# Shaping an antibody against a bacterial rhodanese domain

The surface this antibody Fv covers is a short stretch of helix and several neighbouring loops on a bacterial rhodanese domain-containing protein. It offers exposed backbone, small nonpolar patches and charges of both signs. All structures and outcomes described here are computed predictions, and none comes from an experiment.

Target sequence: MIMHARTEEPMAMQLRDKLKQAKELVPSIAPLDAVSRLGRDDVVFVDVRDLHELTKDGTIPGSVHVSRGALEFAIDPKSPAHKKPLSREVTFIVFCASGMRSLLAGQTMLEMGVKNVMSLEGGYTGWRKEGGPSTTASV

Starting antibody: VH: QVQLVQSGAEMKKPGASVKVSCKASGYEFTDYNMHWVRQAPGQGLEWMGWIAPYNGDANYAQKFQDWVTMTRDTSINTAYMELRLRSDDTAVYYCARLSVSTSSGIKIDWGQGTLVTVSS VL: DIQMTQSPSFLSASVGDRVTITCRASQGIRKLLAWYQQKPGKAPKLLIYAASNLIRGVPSRFGGSGSGTEFTLTISSLQPEDFATYYCQQFYSGLYTFGPGTKVEIK

Here is the predicted structure of the unmutated complex.
Amino acid sequence: MIMHARTEEPMAMQLRDKLKQAKELVPSIAPLDAVSRLGRDDVVFVDVRDLHELTKDGTIPGSVHVSRGALEFAIDPKSPAHKKPLSREVTFIVFCASGMRSLLAGQTMLEMGVKNVMSLEGGYTGWRKEGGPSTTASV
Amino acid sequence: QVQLVQSGAEMKKPGASVKVSCKASGYEFTDYNMHWVRQAPGQGLEWMGWIAPYNGDANYAQKFQDWVTMTRDTSINTAYMELRLRSDDTAVYYCARLSVSTSSGIKIDWGQGTLVTVSS
Amino acid sequence: DIQMTQSPSFLSASVGDRVTITCRASQGIRKLLAWYQQKPGKAPKLLIYAASNLIRGVPSRFGGSGSGTEFTLTISSLQPEDFATYYCQQFYSGLYTFGPGTKVEIK
């Protein structure tokens, strides 16, 4: 610990601060509204949970799975790991289990030039609570 | 020009399965869900489900959840609907693509229909 | 799944008549309802999307309204080519359930 900061060194951002910044930049969508958009061709759901969460709990049918840790590689069209749907000009609804990882993922997507991104409020848990459809993940 | 071309008519017995194909052309196959809809003779339209060709995920009407399997082969831009048949499953089966876009408008494209006849 | 009903099941009308068809959902579906026209031996034709948005190329005598659980399709002055069966379809929650249909015949 530095007893005297030399030039007011910036404090490390806490998770709370990162989530606050992400929430200011990434619009949220409530589960009931998101459920009403399922099956539309101008909307793509993006599941950023880890694979074991999908195999355990299922996922939203038709969603693109990109774990939070692989996201930048999936977004970049020049990456060998690029996922082609992420370059489409549609609305992306990004979700995780409870809605926090998806805010951070959505911020990353905006920073990398994806234009229309929303985070699913309450995540997959909220989706299921509102009766949203589920499918078994195939890997 | 969007085209959806379905396989030909089928005659089956109860307990058999039927697999109807729908070959798509004129658009990016993996960008749009493919719907399956049937209509028994003299009856109304019945939505069965849709498949997302990107990854093969499907969303079924509850009635069909355990009786129908929707698949696709993206190398030949073809969707499939497989149904385990009962005597009341005689119908024309359609594939359809719904597109909702501000640039190309709201549009539905239908296959020509496939008659599946189930005779006891 | 959401159940859909239509009334009437059948109606007989003359050219020039105003026709109203009602569709009811078993739960609220906001405005996420479409209307289709089907003639014998043909695939259904989409008329109205999201309760009230008339599809390009559909005549202006067709109109839709409603929200929640009750919806109407109106044909303001029935023409000879409008004798057909009309279906509503809800598309709430990624399910695309059709109503049972309303057959419109010439009197």
């Amino acid at each position: 610990m530095i007893m005297h900061a030399r030039t007011e060194e910036p404090m490390a951002m806490q998770l709370r601060d990162k989530l606050k910044q992400a929430k200011e930049l990434v619009p949220s969508i409530a589960p009931l509204d998101a459920v009403s958009r399922l099956g539309r061709d101008d909307v793509v759901f993006v599941d950023v949970r880890d694979l074991h969460e999908l195999t355990k709990d299922g996922t939203i049918p038709g969603s693109v799975h990109v774990s939070r840790g692989a996201l930048e590689f999936a977004i970049d069209p020049k990456s060998p790991a690029h996922k082609k749907p992420l370059s489409r000009e549609v609305t992306f609804i990004v979700f995780c289990a409870s809605g926090m990882r998806s805010l951070l993922a959505g911020q990353t997507m905006l920073e990398m030039g994806v234009k229309n991104v929303m985070s699913l409020e309450g995540g997959y848990t909220g989706w299921r609570k509102e009766g949203g459809p589920s499918t078994t993940a195939s890997v | 020009q969007v085209q959806l071309v379905q396989s030909g008519a089928e005659m089956k017995k109860p307990g058999a399965s039927v697999k109807v194909s729908c070959k798509a052309s004129g658009y990016e196959f993996t960008d749009y869900n493919m719907h399956w809809v049937r209509q028994a003779p003299g009856q109304g339209l019945e939505w069965m489900g849709w498949i997302a060709p990107y990854n093969g995920d499907a969303n079924y009407a509850q009635k069909f959840q355990d009786w129908v399997t929707m698949t696709r082969d993206t190398s030949i831009n073809t969707a499939y609907m497989e149904l385990r048949l009962r005597s009341d499953d005689t119908a024309v089966y359609y594939c359809a693509r719904l597109s909702v876009s501000t640039s190309s408008g709201i549009k539905i494209d239908w296959g020509q229909g496939t008659l599946v006849t189930v005779s006891s | 799944d959401i159940q859909m009903t239509q009334s009437p099941s059948f109606l007989s009308a003359s050219v020039g008549d105003r026709v109203t068809i009602t569709c009811r959902a078993s739960q609220g579906i906001r405005k996420l309802l479409a209307w289709y026209q089907q003639k014998p031996g043909k695939a259904p034709k989409l008329l109205i999307y999201a309760a009230s948005n008339l599809i390009r190329g559909v005549p202006s005598r067709f109109g839709g309204s409603g929200s929640g659980t009750e919806f109407t399709l109106t044909i303001s002055s029935l023409q000879p080519e409008d004798f057909a069966t009309y279906y509503c379809q809800q598309f709430y929650s990624g399910l695309y359930t059709f109503g049972p249909g309303t057959k419109v015949e010439i009197k």

Antibody residues are marked heavy or light, and numbering is sequential along each chain.

## Light CDR3 and the first two heavy loops

Q: What does light Y96D do in CDR3?

A: The variant ranks far lower than the start. Light Y96 grazes target L38, G39 and R40, whereas with aspartate the antibody has no reliable placement. The ring may fill space that a short, charged side chain cannot.

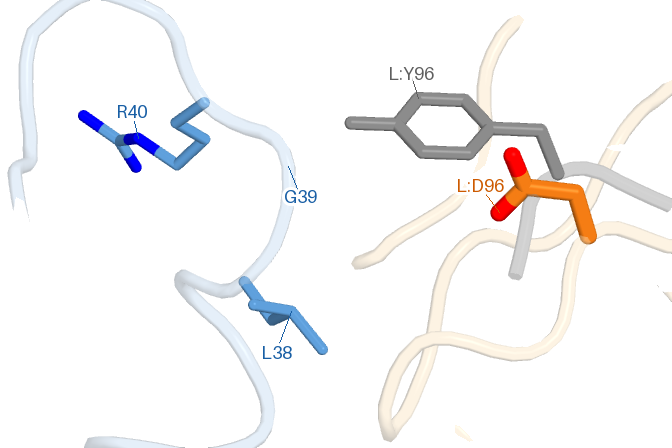
Light Y96D is overlaid on the earlier pose near target L38, G39 and R40, with the old side chain gray, the new one orange and the target's residues blue. Dashes in these pictures mark polar contacts in a single prediction; only those that persist from model to model count as bonds in the text.

Q: How does heavy Y54D fare in CDR2?

A: It is predicted to weaken binding greatly. The tyrosine rests against target V64 and P85, and the variant's position is uncertain. Aspartate is probably a poor cover for this nonpolar patch.

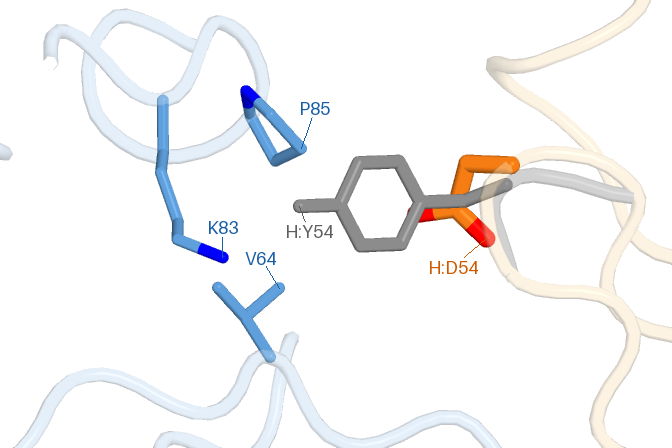
Heavy Y54D is overlaid on the earlier pose beside target V64, K83 and P85.

Q: What follows from heavy Y32R and N33G in CDR1?

A: The pair ranks far below the start. Heavy Y32 lies against target D41, and heavy N33 hydrogen-bonds to the backbone of target G39. Arginine might seem a natural partner for aspartate, but no dependable complex emerges. Glycine removes a bonding side chain and may loosen the loop, though either change could be responsible.

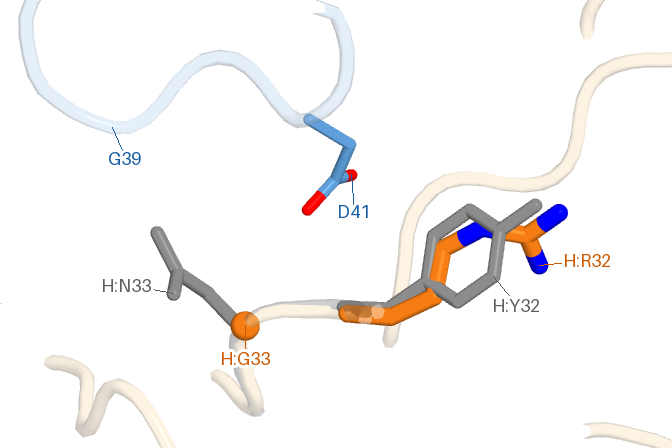
Heavy Y32R and N33G are placed on the earlier pose with target G39 and D41.

## Light CDR1 and the heavy loops

Q: What about heavy N55K in CDR2, heavy L98T in CDR3 and light R30V in CDR1?

A: Predicted binding is much weaker, so the start remains the best design so far. Heavy N55 hydrogen-bonds to the backbone of target S63, heavy L98 brushes target D41, and light R30 lies on target L32 while forming a salt bridge with target D33. Valine cannot keep that bridge, but the variant has no clear placement and the cause is not isolated.

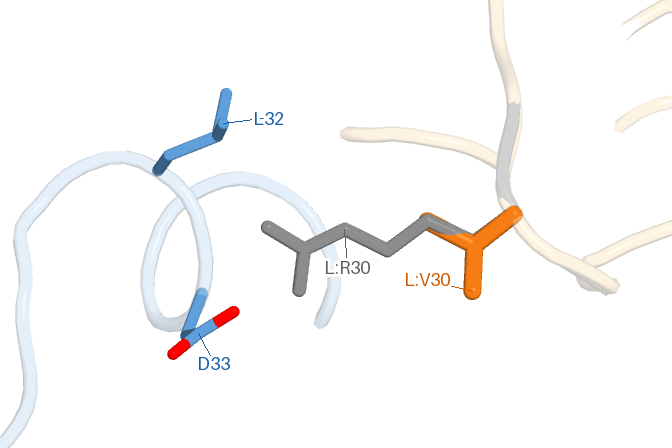
Light R30V is overlaid on the earlier pose next to target L32 and D33.

Q: How do heavy T102K and I106V affect things from within CDR3?

A: This variant ranks higher, and both changes are carried forward. Neither position holds a steady contact with the target before or after, so contacts do not explain the gain. An effect on loop shape is one possibility.

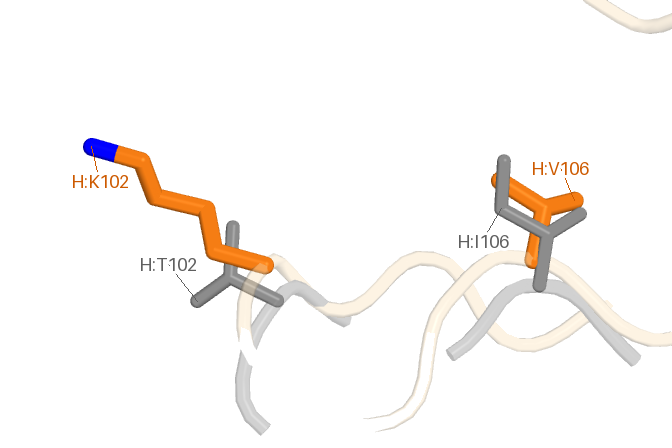
Heavy T102K and I106V are shown, with no target residue near enough to draw.

## Around the target helix and its neighbouring loops

Q: What happens with heavy S99N and light G94V in the CDR3 loops, plus light Y49F in the framework?

A: They rank far below the best design so far. Heavy S99 skims target D41, light G94 skims target V35 and L38, and light Y49 has no lasting contact. The variant cannot be placed reliably. Valine may crowd the helix or strain a turn that suits glycine, but it is not tested alone.

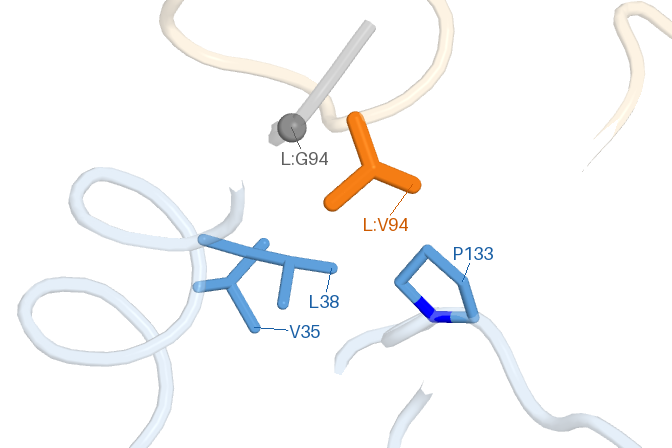
Light G94V is placed on the earlier pose near target V35, L38 and P133.

Q: Where does heavy Y54E rank when paired with light Y92W in CDR3?

A: It comes out about level, and neither change is kept. Heavy E54 still meets target P85 but loses target V64. Light W92 keeps the contact with target S36 and adds target L32, while a backbone hydrogen bond to S36 disappears. An acid at heavy 54 is therefore tolerable here, perhaps because glutamate is longer than aspartate or because other changes compensate.

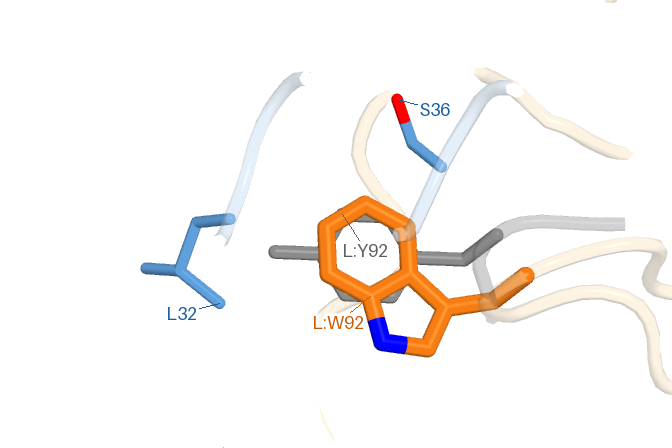
Light Y92W is shown with target L32 and S36.

Q: What do heavy Y54H and N59K in CDR2 do alongside light Y49F?

A: Together they are predicted to weaken binding sharply. Heavy Y54 covers target V64 and P85, heavy N59 sits against target P133, and light Y49 makes no steady contact. With the new complex unresolved, disturbed packing on the two prolines is only a guess.

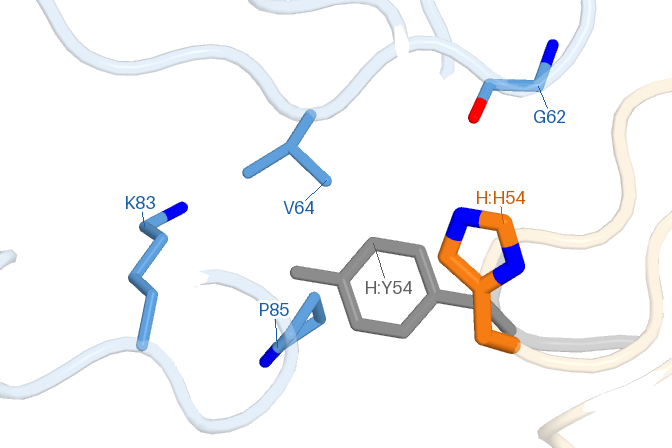
Heavy Y54H is overlaid on the earlier pose with target G62, V64, K83 and P85.

Q: What is the effect of heavy D31A in CDR1?

A: It ranks far lower. Heavy D31 lies against target R88, forming both a salt bridge and a backbone hydrogen bond, and the alanine variant finds no convincing position. Since alanine keeps the backbone, losing the acidic side chain is the likely cause.

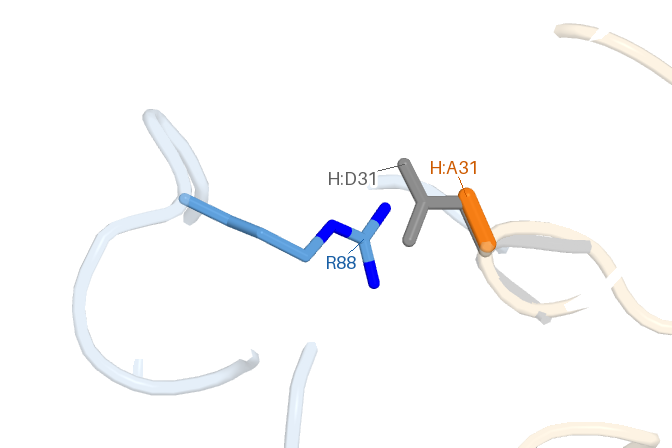
Heavy D31A is placed on the earlier pose beside target R88.

## Near target V35, L38 and G39

Q: How does light S93D fare in CDR3?

A: It is predicted to strengthen binding and joins the best design so far. Serine grazes target V35, L38 and P133, and aspartate grazes only V35 and P133. Elsewhere, light Y96 gains a hydrogen bond to the backbone of target L38 and heavy N59 reaches target P61, while light Y92 eases off target S36. The benefit may come from this small resettling of the interface.

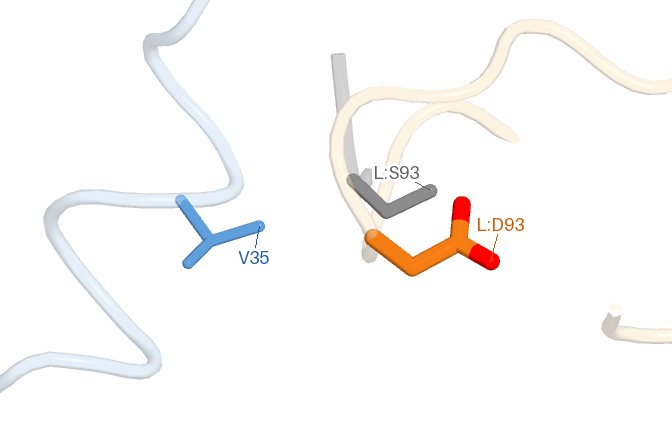
Light S93D is shown near target V35.

Q: What does light Y96D do in this updated design?

A: Again it ranks far lower. The hydrogen bond to target L38 disappears, and aspartate makes no steady contact, presumably because it is too short. Heavy D57 gains a hydrogen bond to target S138, which apparently does not compensate.

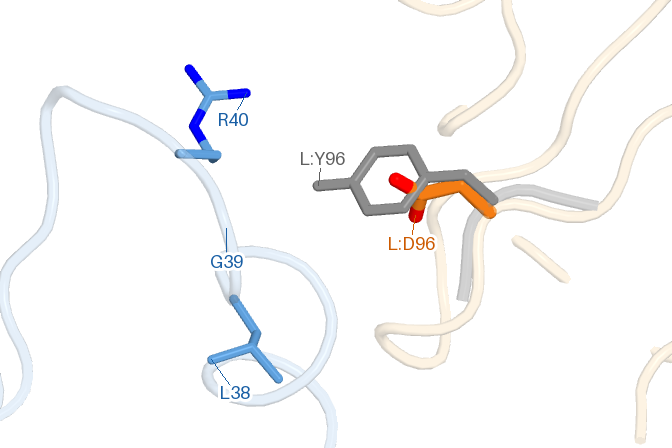
Light Y96D is shown with target L38, G39 and R40.

Q: What comes of heavy W50M in CDR2?

A: Predicted binding weakens greatly. Tryptophan spans target L38, G39 and P61, while the methionine variant has no trustworthy placement. This surface seems to need a broad, flat ring rather than just any nonpolar side chain.

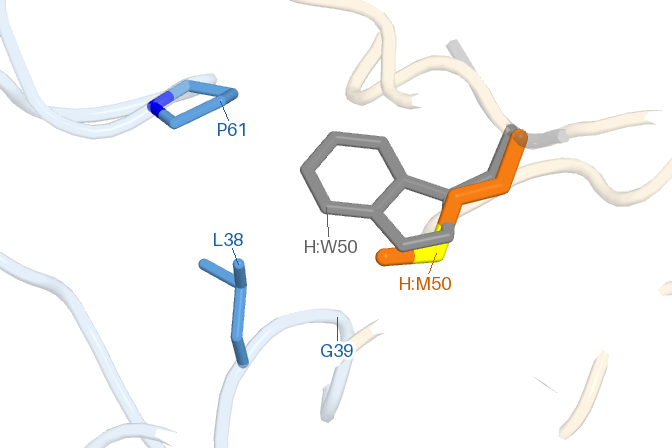
Heavy W50M is overlaid on the earlier pose by target L38, G39 and P61.

## The CDR3 loops, from target S36 to D42

Q: What if light Y92F accompanies light Y96D?

A: The ranking is essentially unchanged, and the pair is not kept. Light F92 settles on target L32, which tyrosine only brushes. Light D96 still loses the bond to target L38, and heavy D31 loses its backbone bond to target R88. Because light Y96D alone is so costly on the same design, phenylalanine appears to offset it.

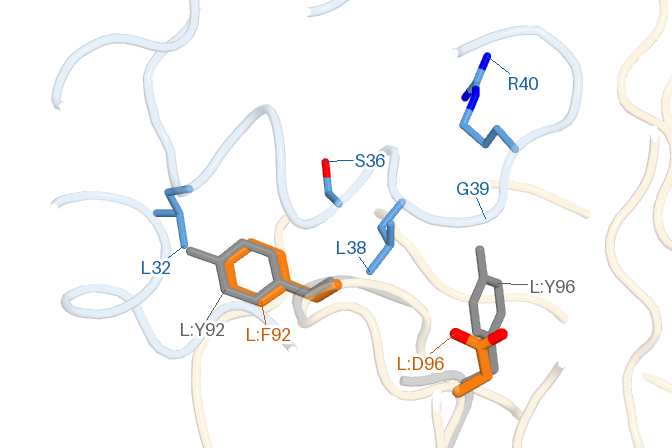
Light Y92F and Y96D are shown with target L32, S36, L38, G39 and R40.

Q: How does the design respond to light F91D in CDR3?

A: It ranks far lower. Both side chains only skim target S36, and heavy D57 gains a hydrogen bond to target S138, so the contacts leave the drop unexplained. A charge here may disturb the antibody's own packing.

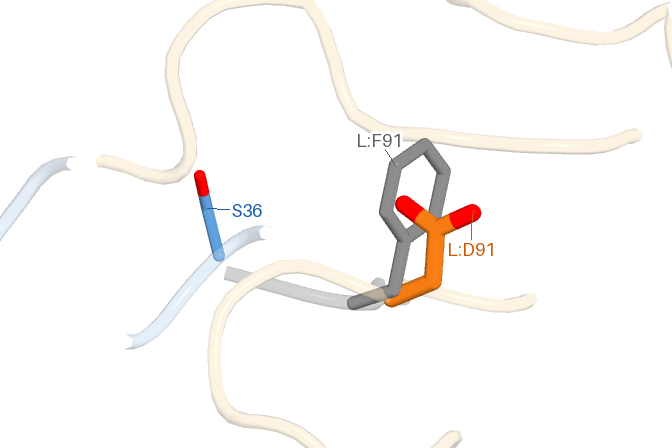
Light F91D is shown beside target S36.

Q: What results from heavy S99T with light F91L and Y92F?

A: The variant ranks higher, and all three changes are kept. Heavy T99 presses against target D41, which serine only grazes. Light L91 skims target S36 as phenylalanine does. Light F92 turns glancing contacts into packing on target L32 and S36, with a backbone hydrogen bond to S36.

Nearby, heavy S101 gains hydrogen bonds to target D41 and replaces heavy V100 against target D42. A closer fit at both helix and loop plausibly explains the gain, but no single change can take the credit.

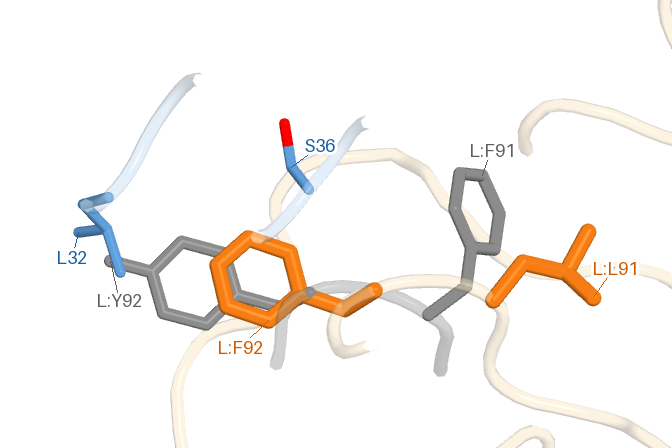
Light Y92F and F91L are shown with target L32 and S36.

## What this target wants from a binder

The best design overall carries heavy S99T, T102K and I106V with light F91L, Y92F and S93D. It ranks far higher than the start, and its interface is predicted with confidence.

Final antibody: VH: QVQLVQSGAEMKKPGASVKVSCKASGYEFTDYNMHWVRQAPGQGLEWMGWIAPYNGDANYAQKFQDWVTMTRDTSINTAYMELRLRSDDTAVYYCARLTVSKSSGVKIDWGQGTLVTVSS VL: DIQMTQSPSFLSASVGDRVTITCRASQGIRKLLAWYQQKPGKAPKLLIYAASNLIRGVPSRFGGSGSGTEFTLTISSLQPEDFATYYCQQLFDGLYTFGPGTKVEIK

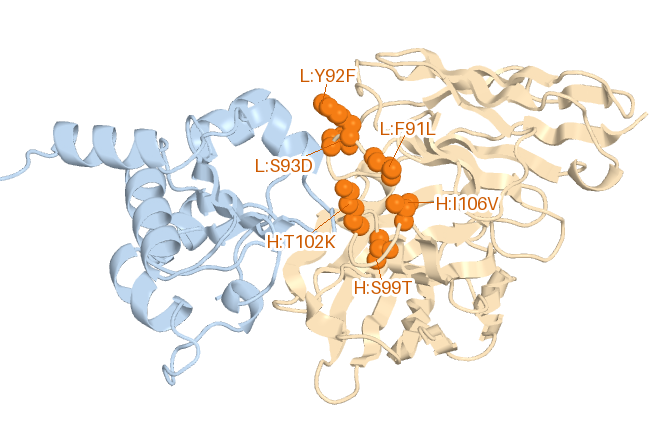
The final complex is shown with the target pale blue, the antibody pale orange and the changed side chains as orange spheres.

The predictions favor aromatic rings on the target's nonpolar patches: heavy W50 over L38, G39 and P61, heavy Y54 over V64 and P85, and light F92 against L32. They retain opposite charges, with heavy D31 facing target R88 and light R30 facing target D33, although only heavy D31 is tested alone.

Exposed target backbone takes hydrogen bonds from heavy N55, heavy D57 and light Y96. Target D41 suits the small polar side chains of heavy T99, S101 and S104. Positions with little direct contact also matter: the predictions favor aspartate at light 93, a nonpolar residue at light 91, and heavy K102 together with V106.

They disfavor removing the acid at heavy 31, replacing the ring at heavy 50 with methionine, and putting aspartate at heavy 54, light 91 or light 96. Where an acid replaces a ring without a predicted penalty, a change at light 92 comes with it, and the pair only breaks even.